# An antibody Fv against a bacterial ABM domain

How can antibody loops grip a surface that is part helix and part exposed strand? This site, on a bacterial ABM domain-containing protein, offers hydrophobic side chains to cover, backbone groups to pair with, and polar residues that are costly to strip of water. All structures and outcomes here are computed rather than measured, and real binding may differ.

Target: MAVFAVFTGKGFTKQMYEALRVEVKWETRLAPGGLFHVCGFDAAGDLHVADVWESEEQMNAFVGTRLVPAFQKLGIPMPEVSVFPAHNVNVYPGASRFALK

Starting Fv: VH: EVQLVQSGAEVKEPGSSVKVSCKASGGTFSNLAISWVRQAPGQGLEWMGVIYPGDGGTNYAQKFQGRVTITADESTTTVYMELSSLRSDDTALYYCARQRAGPSVSGYFQIIFDPWGQGTLVTVSS VL: AIRMTQSPSSLSASVGDRVTITCRASQSIGNFLNWYQQKPGKAPKVLIYGASSLQSGVPSRFSGSGSGTDFTLTISRLQPEDFATYYCQQHFFFQFSFGGGTKVEIK

Numbering is sequential along each chain, and antibody residues are marked heavy or light. At the start, CDR-H3 lies across the target's helix around Val63 and its strand around Val81. CDR-H2 reaches target Arg29, Thr65 and Pro69, while light Phe94 covers target Val68, Phe71, Gln72 and Met78. Each design modifies the best design so far and is compared with it.

## Design 1: light H91N

Light His91, in CDR-L3, has no stable contact with the target. Modelling H91N suggests better binding, and the replacement is carried forward.

Asn91 makes no stable contact either, so the effect is probably indirect. The smaller side chain may let the loop settle differently: light Phe92 now covers the hydrophobic patch that light Phe94 occupied.

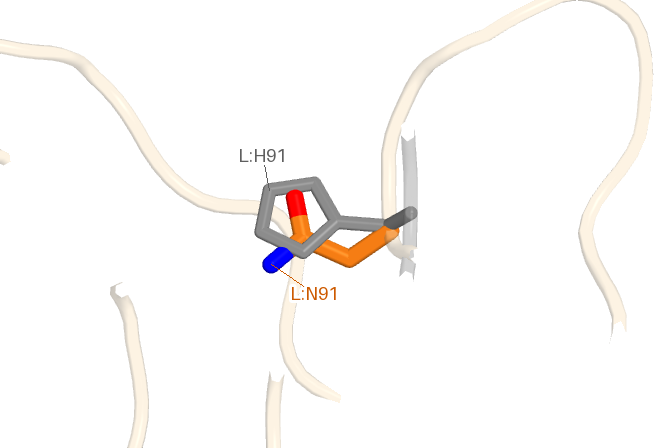
Light H91N, with no target residue near enough to draw; close-ups show old side chains in gray, new ones in orange and target residues in blue. In every panel, a dashed line is a polar contact in that particular model; the text counts only contacts that most of the models share.

## Design 2: light F92L and F94E

Light Phe92 rests against target Val68, Phe71 and Met78 and has a backbone hydrogen bond with Gln72, which light Phe94 only grazes. Together, the replacements weaken predicted binding.

Leu92 keeps the hydrogen bond but loses the hydrophobic contacts, while Glu94 lies against Gln72. Heavy-chain contacts shift too. Uncovering the patch is a plausible cost, though the two effects cannot be separated.

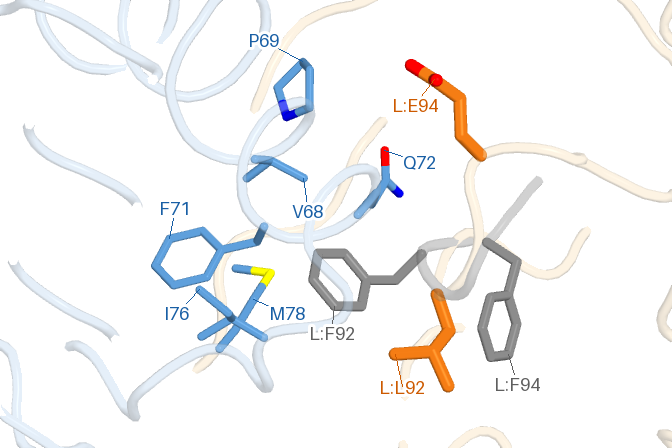
Light F92L and F94E with target Val68, Phe71, Gln72 and Met78.

## Design 3: light F94Y

F94Y adds a hydroxyl to light Phe94, the ring skimming target Gln72. Of the two, the best design so far is predicted to bind far better than the variant.

Tyr94 sits closer against Gln72, while heavy Ala101 gains target Val63 and heavy Phe109 loses target Met78. These modest shifts do not explain so large a loss.

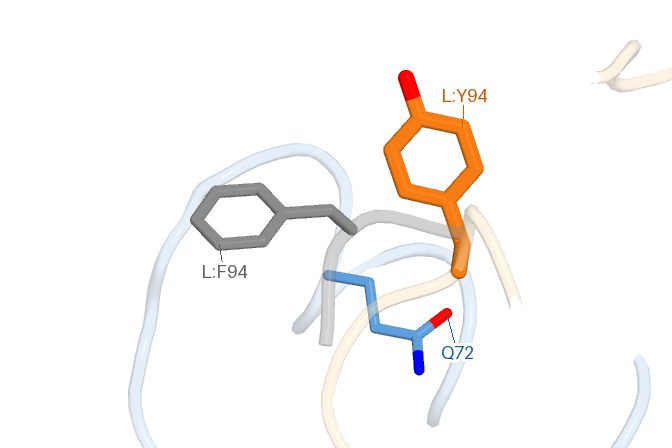
Light F94Y near target Gln72, with the old binder overlaid on the new pose.

## Design 4: heavy Y52F and D55N

In CDR-H2, heavy Tyr52 leans on target Thr65 and Pro69, and heavy Asp55 forms a salt bridge with target Arg29. The predicted outcome is a large loss of binding.

The variant cannot be placed reliably, so its contacts are unknown. Asparagine lacks the charge for a salt bridge, a likely cost, but the missing tyrosine hydroxyl may also matter.

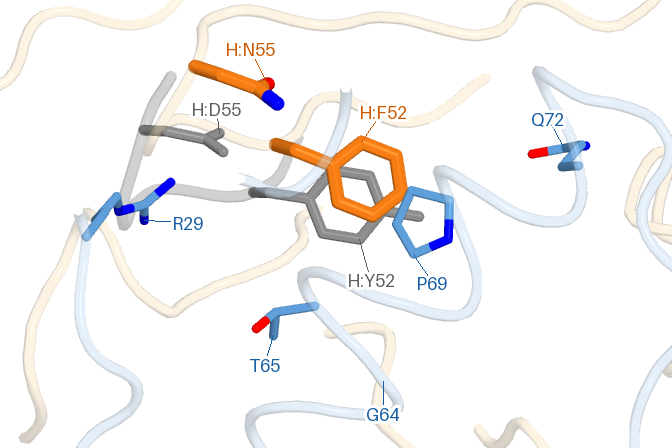
Heavy Y52F and D55N with target Arg29, Thr65 and Pro69.

## Design 5: heavy S106G and Y108I

In CDR-H3, heavy Ser106 brushes target Glu80, and heavy Tyr108 lies along target Met78, Pro79 and Glu80. With these replacements, expected affinity falls sharply.

Again no dependable binding arrangement emerges. Glycine may loosen the loop, and branched isoleucine may fit poorly where a flat ring lay.

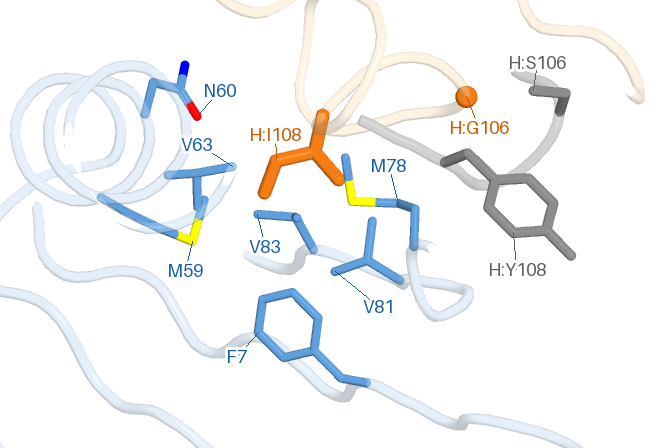
Heavy S106G and Y108I overlaid on the earlier pose, with target Phe7, Val63, Met78 and Val81.

## Design 6: heavy N31F and Y108F

Heavy Asn31, in CDR-H1, touches target Ala61, and heavy Tyr108 spans target Met78 to Glu80. Modelling the pair suggests much poorer binding.

Phe31 keeps Ala61 and adds target Pro32, while Phe108 retains the tyrosine's partners. The contacts leave the loss unexplained; a hydrophobic ring at 31 or the absent hydroxyl at 108 could be responsible.

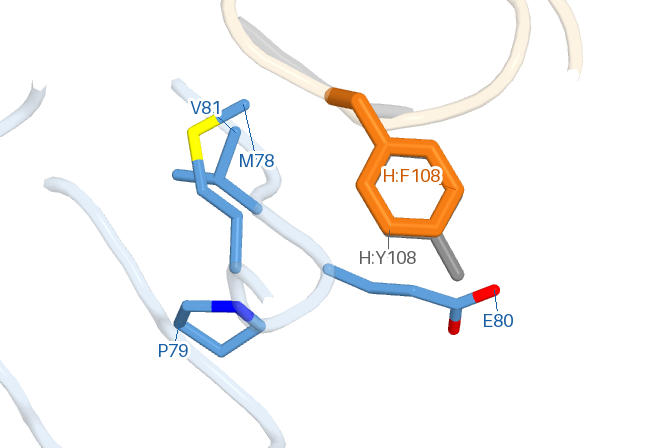
Heavy Y108F with target Met78, Pro79, Glu80 and Val81.

## Design 7: heavy P53V

Heavy Pro53 sits in CDR-H2 without a lasting target contact. P53V weakens predicted binding.

Val53 also stays clear of the target, but the salt bridge from heavy Asp55 to target Arg29 disappears, as does the contact of light Phe32 with target Met78. Proline restricts the backbone and probably holds Asp55 in position.

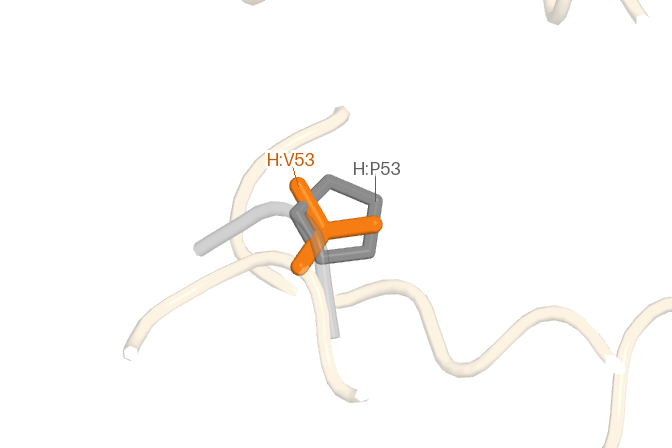
Heavy P53V, with no target residue near enough to draw.

## Design 8: heavy A33G

Heavy Ala33, in CDR-H1, just reaches target Thr65. Neither the variant nor the best design so far is clearly the better predicted binder, so alanine stays.

Gly33 keeps the same faint contact, suggesting that the methyl group contributes little.

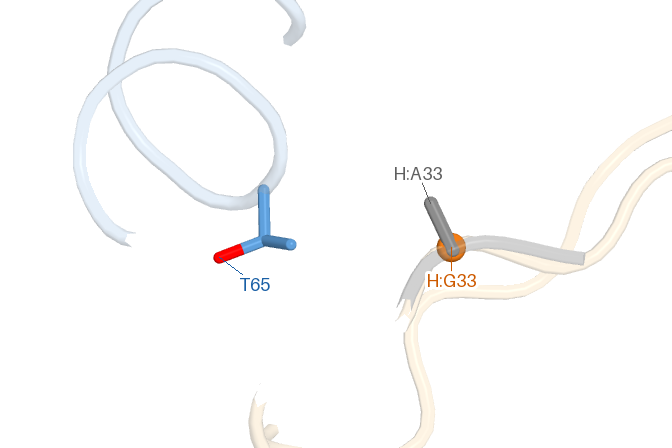
Heavy A33G beside target Thr65.

## Design 9: heavy A33I and D55W

Both residues being replaced face the target: heavy Ala33 grazes Thr65, and heavy Asp55 pairs with Arg29. The computed outcome is a large loss of binding.

Ile33 presses against Thr65, and Trp55 hydrogen-bonds to that residue's backbone, but the salt bridge is gone. Its loss would fit designs 4 and 7, although crowding by either larger side chain is also possible.

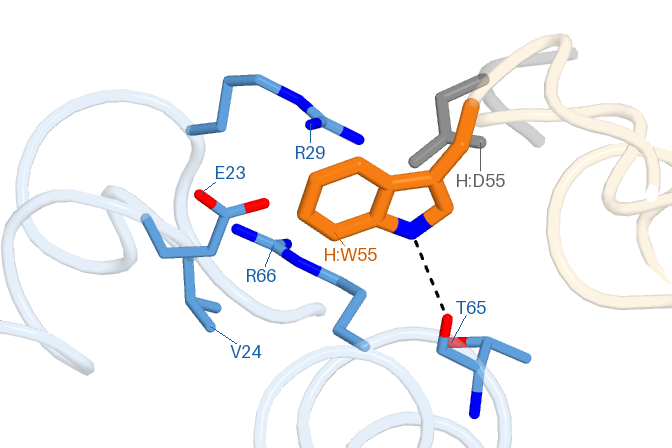
Heavy D55W with target Val24, Arg29, Thr65 and Arg66.

## Design 10: heavy P103L and light F94R

Heavy Pro103, in CDR-H3, contacts target Val83, and light Phe94 skims target Gln72. As a result of the replacements, predicted affinity increases, and both are carried forward.

Leu103 stays on Val83, and Arg94 extends along target Gln72 and Lys73. Heavy Ala101 gains target Asn60 and Val63, and heavy Ile111 gains target Gly64, while heavy Phe109 gives up target Met59 and Met78.

Leucine may cover Val83 better, and arginine's long, flexible chain may suit the polar helix surface. Neither is tested alone, and similar CDR-H3 shifts accompanied a loss in design 2, so the cause remains open.

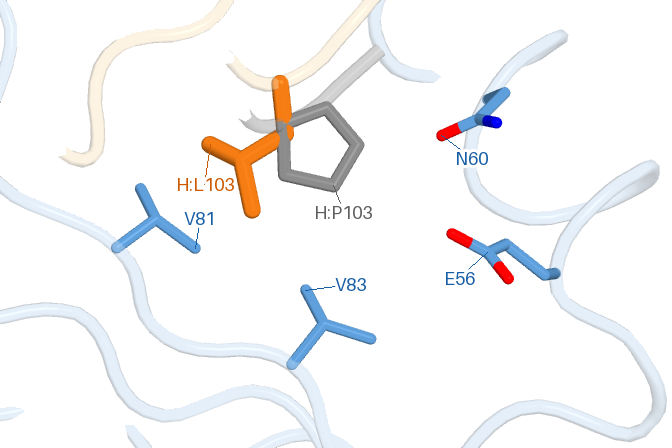
Heavy P103L with target Glu56, Asn60, Val81 and Val83.

## Design 11: heavy N31E and light F93Y

Heavy Asn31 touches target Ala61, while light Phe93, in CDR-L3, is at the edge of target Gln72. Modelling suggests essentially unchanged binding, and neither replacement is kept.

Glu31 trades Ala61 for target Pro32, and Tyr93 remains marginal. Both positions seem peripheral enough to accept these polar groups.

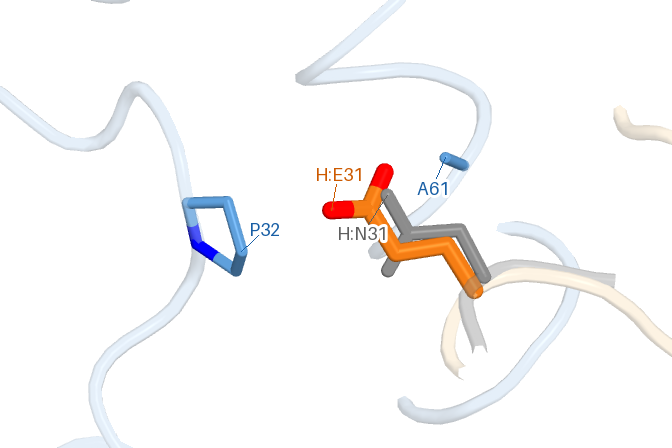
Heavy N31E with target Pro32 and Ala61.

## Design 12: light F93Y

Here light Phe93, with its faint contact to target Gln72, is replaced alone. F93Y leaves predicted binding as it is and is not adopted.

Tyr93 is equally distant, and its hydroxyl finds no target partner. This argues against a gain and a loss having cancelled in design 11.

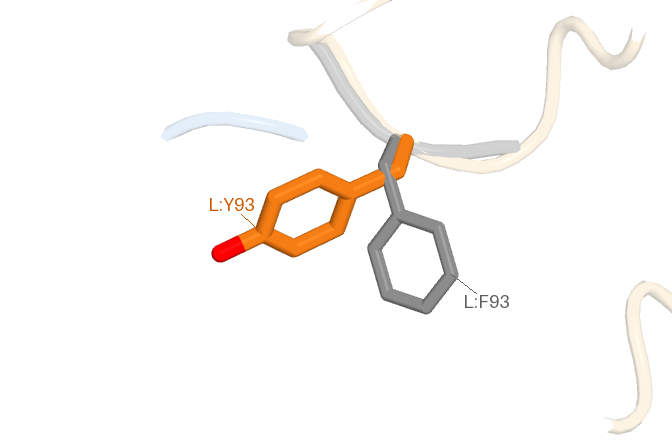
Light F93Y, with no target residue near enough to draw.

## Design 13: heavy N31E and G57S

Heavy Asn31 meets target Ala61, whereas heavy Gly57, in CDR-H2, has no regular partner. The variant and the best design so far are predicted to bind about equally, so nothing is carried forward.

Glu31 again moves to target Pro32, and Ser57 stays off the interface. The loop apparently tolerates a small side chain there.

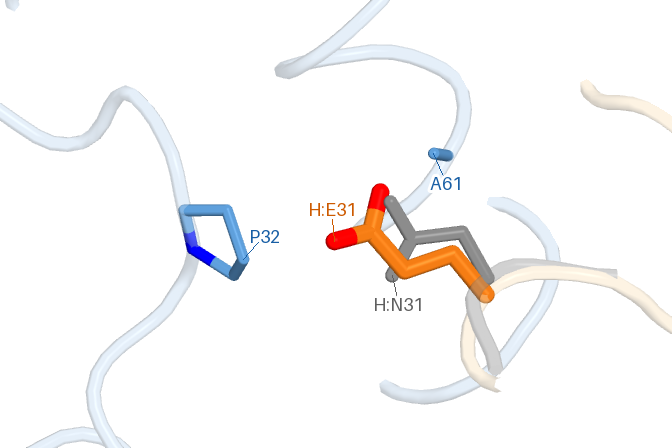
Heavy N31E beside target Pro32 and Ala61.

## Design 14: heavy F109L

Heavy Phe109, in CDR-H3, nestles among target Phe7, Val63 and Val81. The predicted outcome of F109L is a large loss of binding.

The complex becomes too uncertain to read contacts from. Leucine is hydrophobic but smaller and not flat, so the ring is probably needed to fill this space between helix and strands.

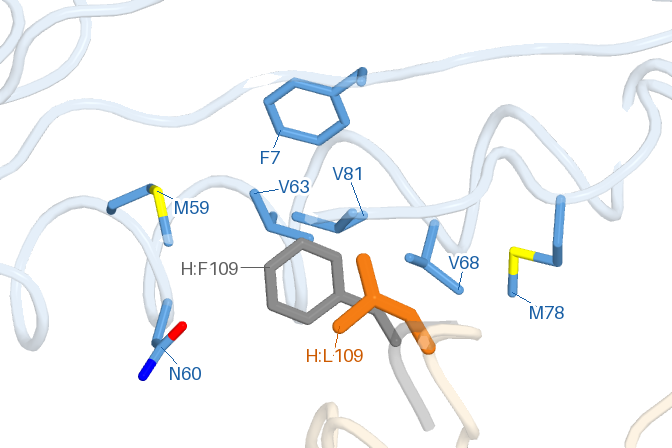
Heavy F109L with target Phe7, Val63, Met78 and Val81.

## Design 15: heavy A101F

Heavy Ala101, in CDR-H3, sits against target Asn60 and Val63. As a result of A101F, expected affinity drops steeply.

No trustworthy placement is found. A methyl group already reaches the helix, so a ring probably has too little room.

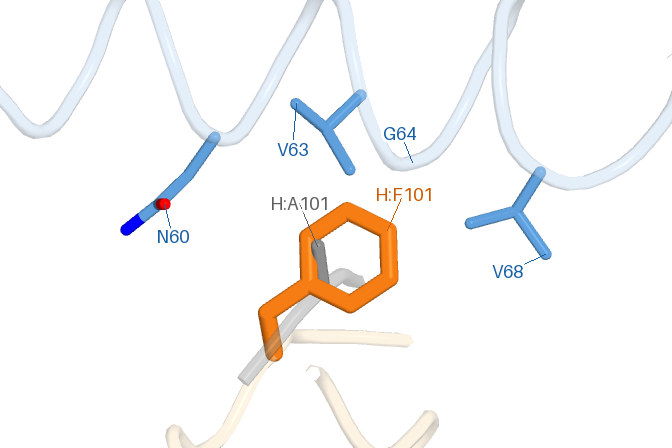
Heavy A101F with target Asn60, Val63, Gly64 and Val68.

## Design 16: heavy A101Y and light F92L

Heavy Ala101 contacts target Asn60 and Val63, and light Phe92 by now only brushes target Gln72. Modelling the pair suggests far poorer binding.

Tyr101 meets target Gly64 instead of alanine's partners, and heavy Ile111 loses Gly64. Leu92 makes a backbone hydrogen bond with Gln72. Given design 15, bulk at 101 is the likelier cause, though F92L may contribute.

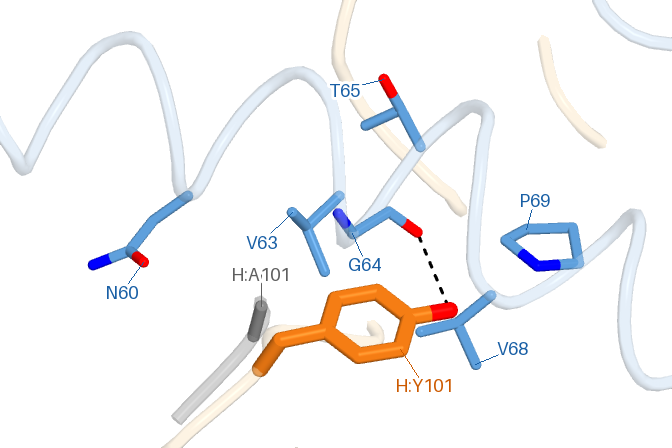
Heavy A101Y with target Asn60, Val63, Gly64 and Thr65.

## Design 17: light F92Y

Light Phe92 has only a glancing contact with target Gln72. F92Y leaves predicted binding about the same, so phenylalanine stays.

Tyr92 is just as loosely engaged. With the ring no longer on the hydrophobic patch, there is presumably space for a hydroxyl.

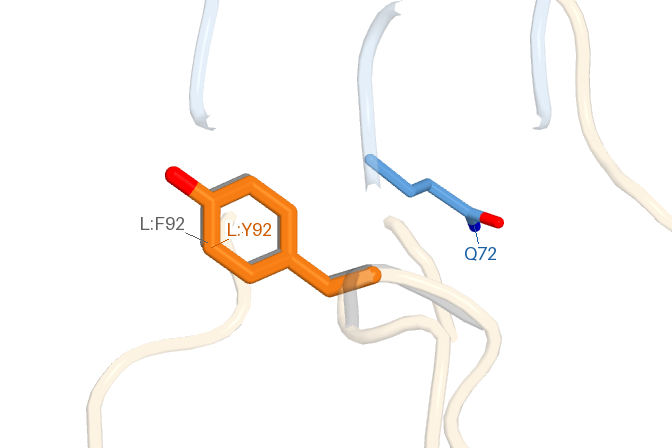
Light F92Y near target Gln72.

## Design 18: heavy G107Q

Heavy Gly107, in CDR-H3, forms a backbone-to-backbone hydrogen bond with target Val81. Of the two, the best design so far is the far better predicted binder.

Gln107 keeps that bond and adds hydrogen bonds to the Val81 backbone and to target Ser82, so the contacts do not account for the loss. Glycine may permit a backbone shape that strains other residues, and new hydrogen bonds must also repay the cost of displacing water.

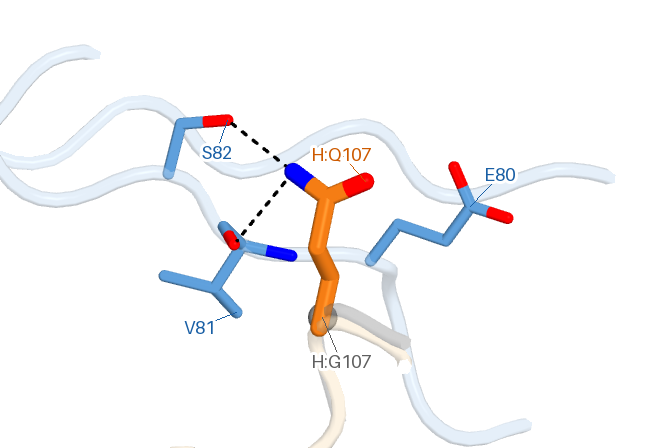
Heavy G107Q with target Glu80, Val81 and Ser82.

## What this target wants

The best overall is design 10, carrying light H91N, heavy P103L and light F94R. It is predicted to bind far better than the start, with a confidently modelled interface.

Final Fv: VH: EVQLVQSGAEVKEPGSSVKVSCKASGGTFSNLAISWVRQAPGQGLEWMGVIYPGDGGTNYAQKFQGRVTITADESTTTVYMELSSLRSDDTALYYCARQRAGLSVSGYFQIIFDPWGQGTLVTVSS VL: AIRMTQSPSSLSASVGDRVTITCRASQSIGNFLNWYQQKPGKAPKVLIYGASSLQSGVPSRFSGSGSGTDFTLTISRLQPEDFATYYCQQNFFRQFSFGGGTKVEIK

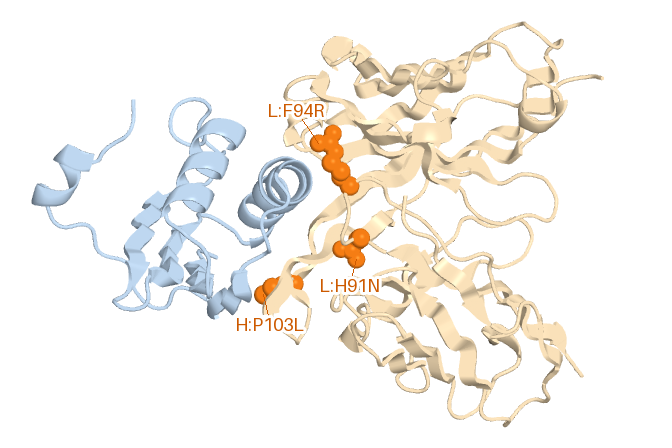
The final complex, with the target in pale blue, the binder in pale orange and side chains that differ from the start as orange spheres.

The predictions favor an interface built on CDR-H3: an aromatic ring at heavy 109 among target Phe7, Val63 and Val81, a small residue at heavy 101 against the helix, and glycine at heavy 107 pairing with the strand. Heavy Leu103 and Ile111 add aliphatic cover for target Val83 and Val68. Heavy Tyr108 is worth retaining along target Met78 to Glu80, though it was only replaced in pairs.

In CDR-H2, they favor an acidic heavy 55 facing target Arg29, supported by heavy Pro53, with heavy Tyr52 on the helix. On the light chain, they favor Asn91, which in the final model has a backbone hydrogen bond with target Gln72. Light Arg94 lies beside it on that helix, with its benefit seen only alongside heavy Leu103.

Heavy 31 accepts glutamate, heavy 33 glycine, heavy 57 serine, and light 92 and 93 tyrosine, all without predicted gain. The predictions argue against rings at heavy 101, leucine at heavy 109, glutamine at heavy 107, tyrosine at light 94, and replacements that break the salt bridge to target Arg29.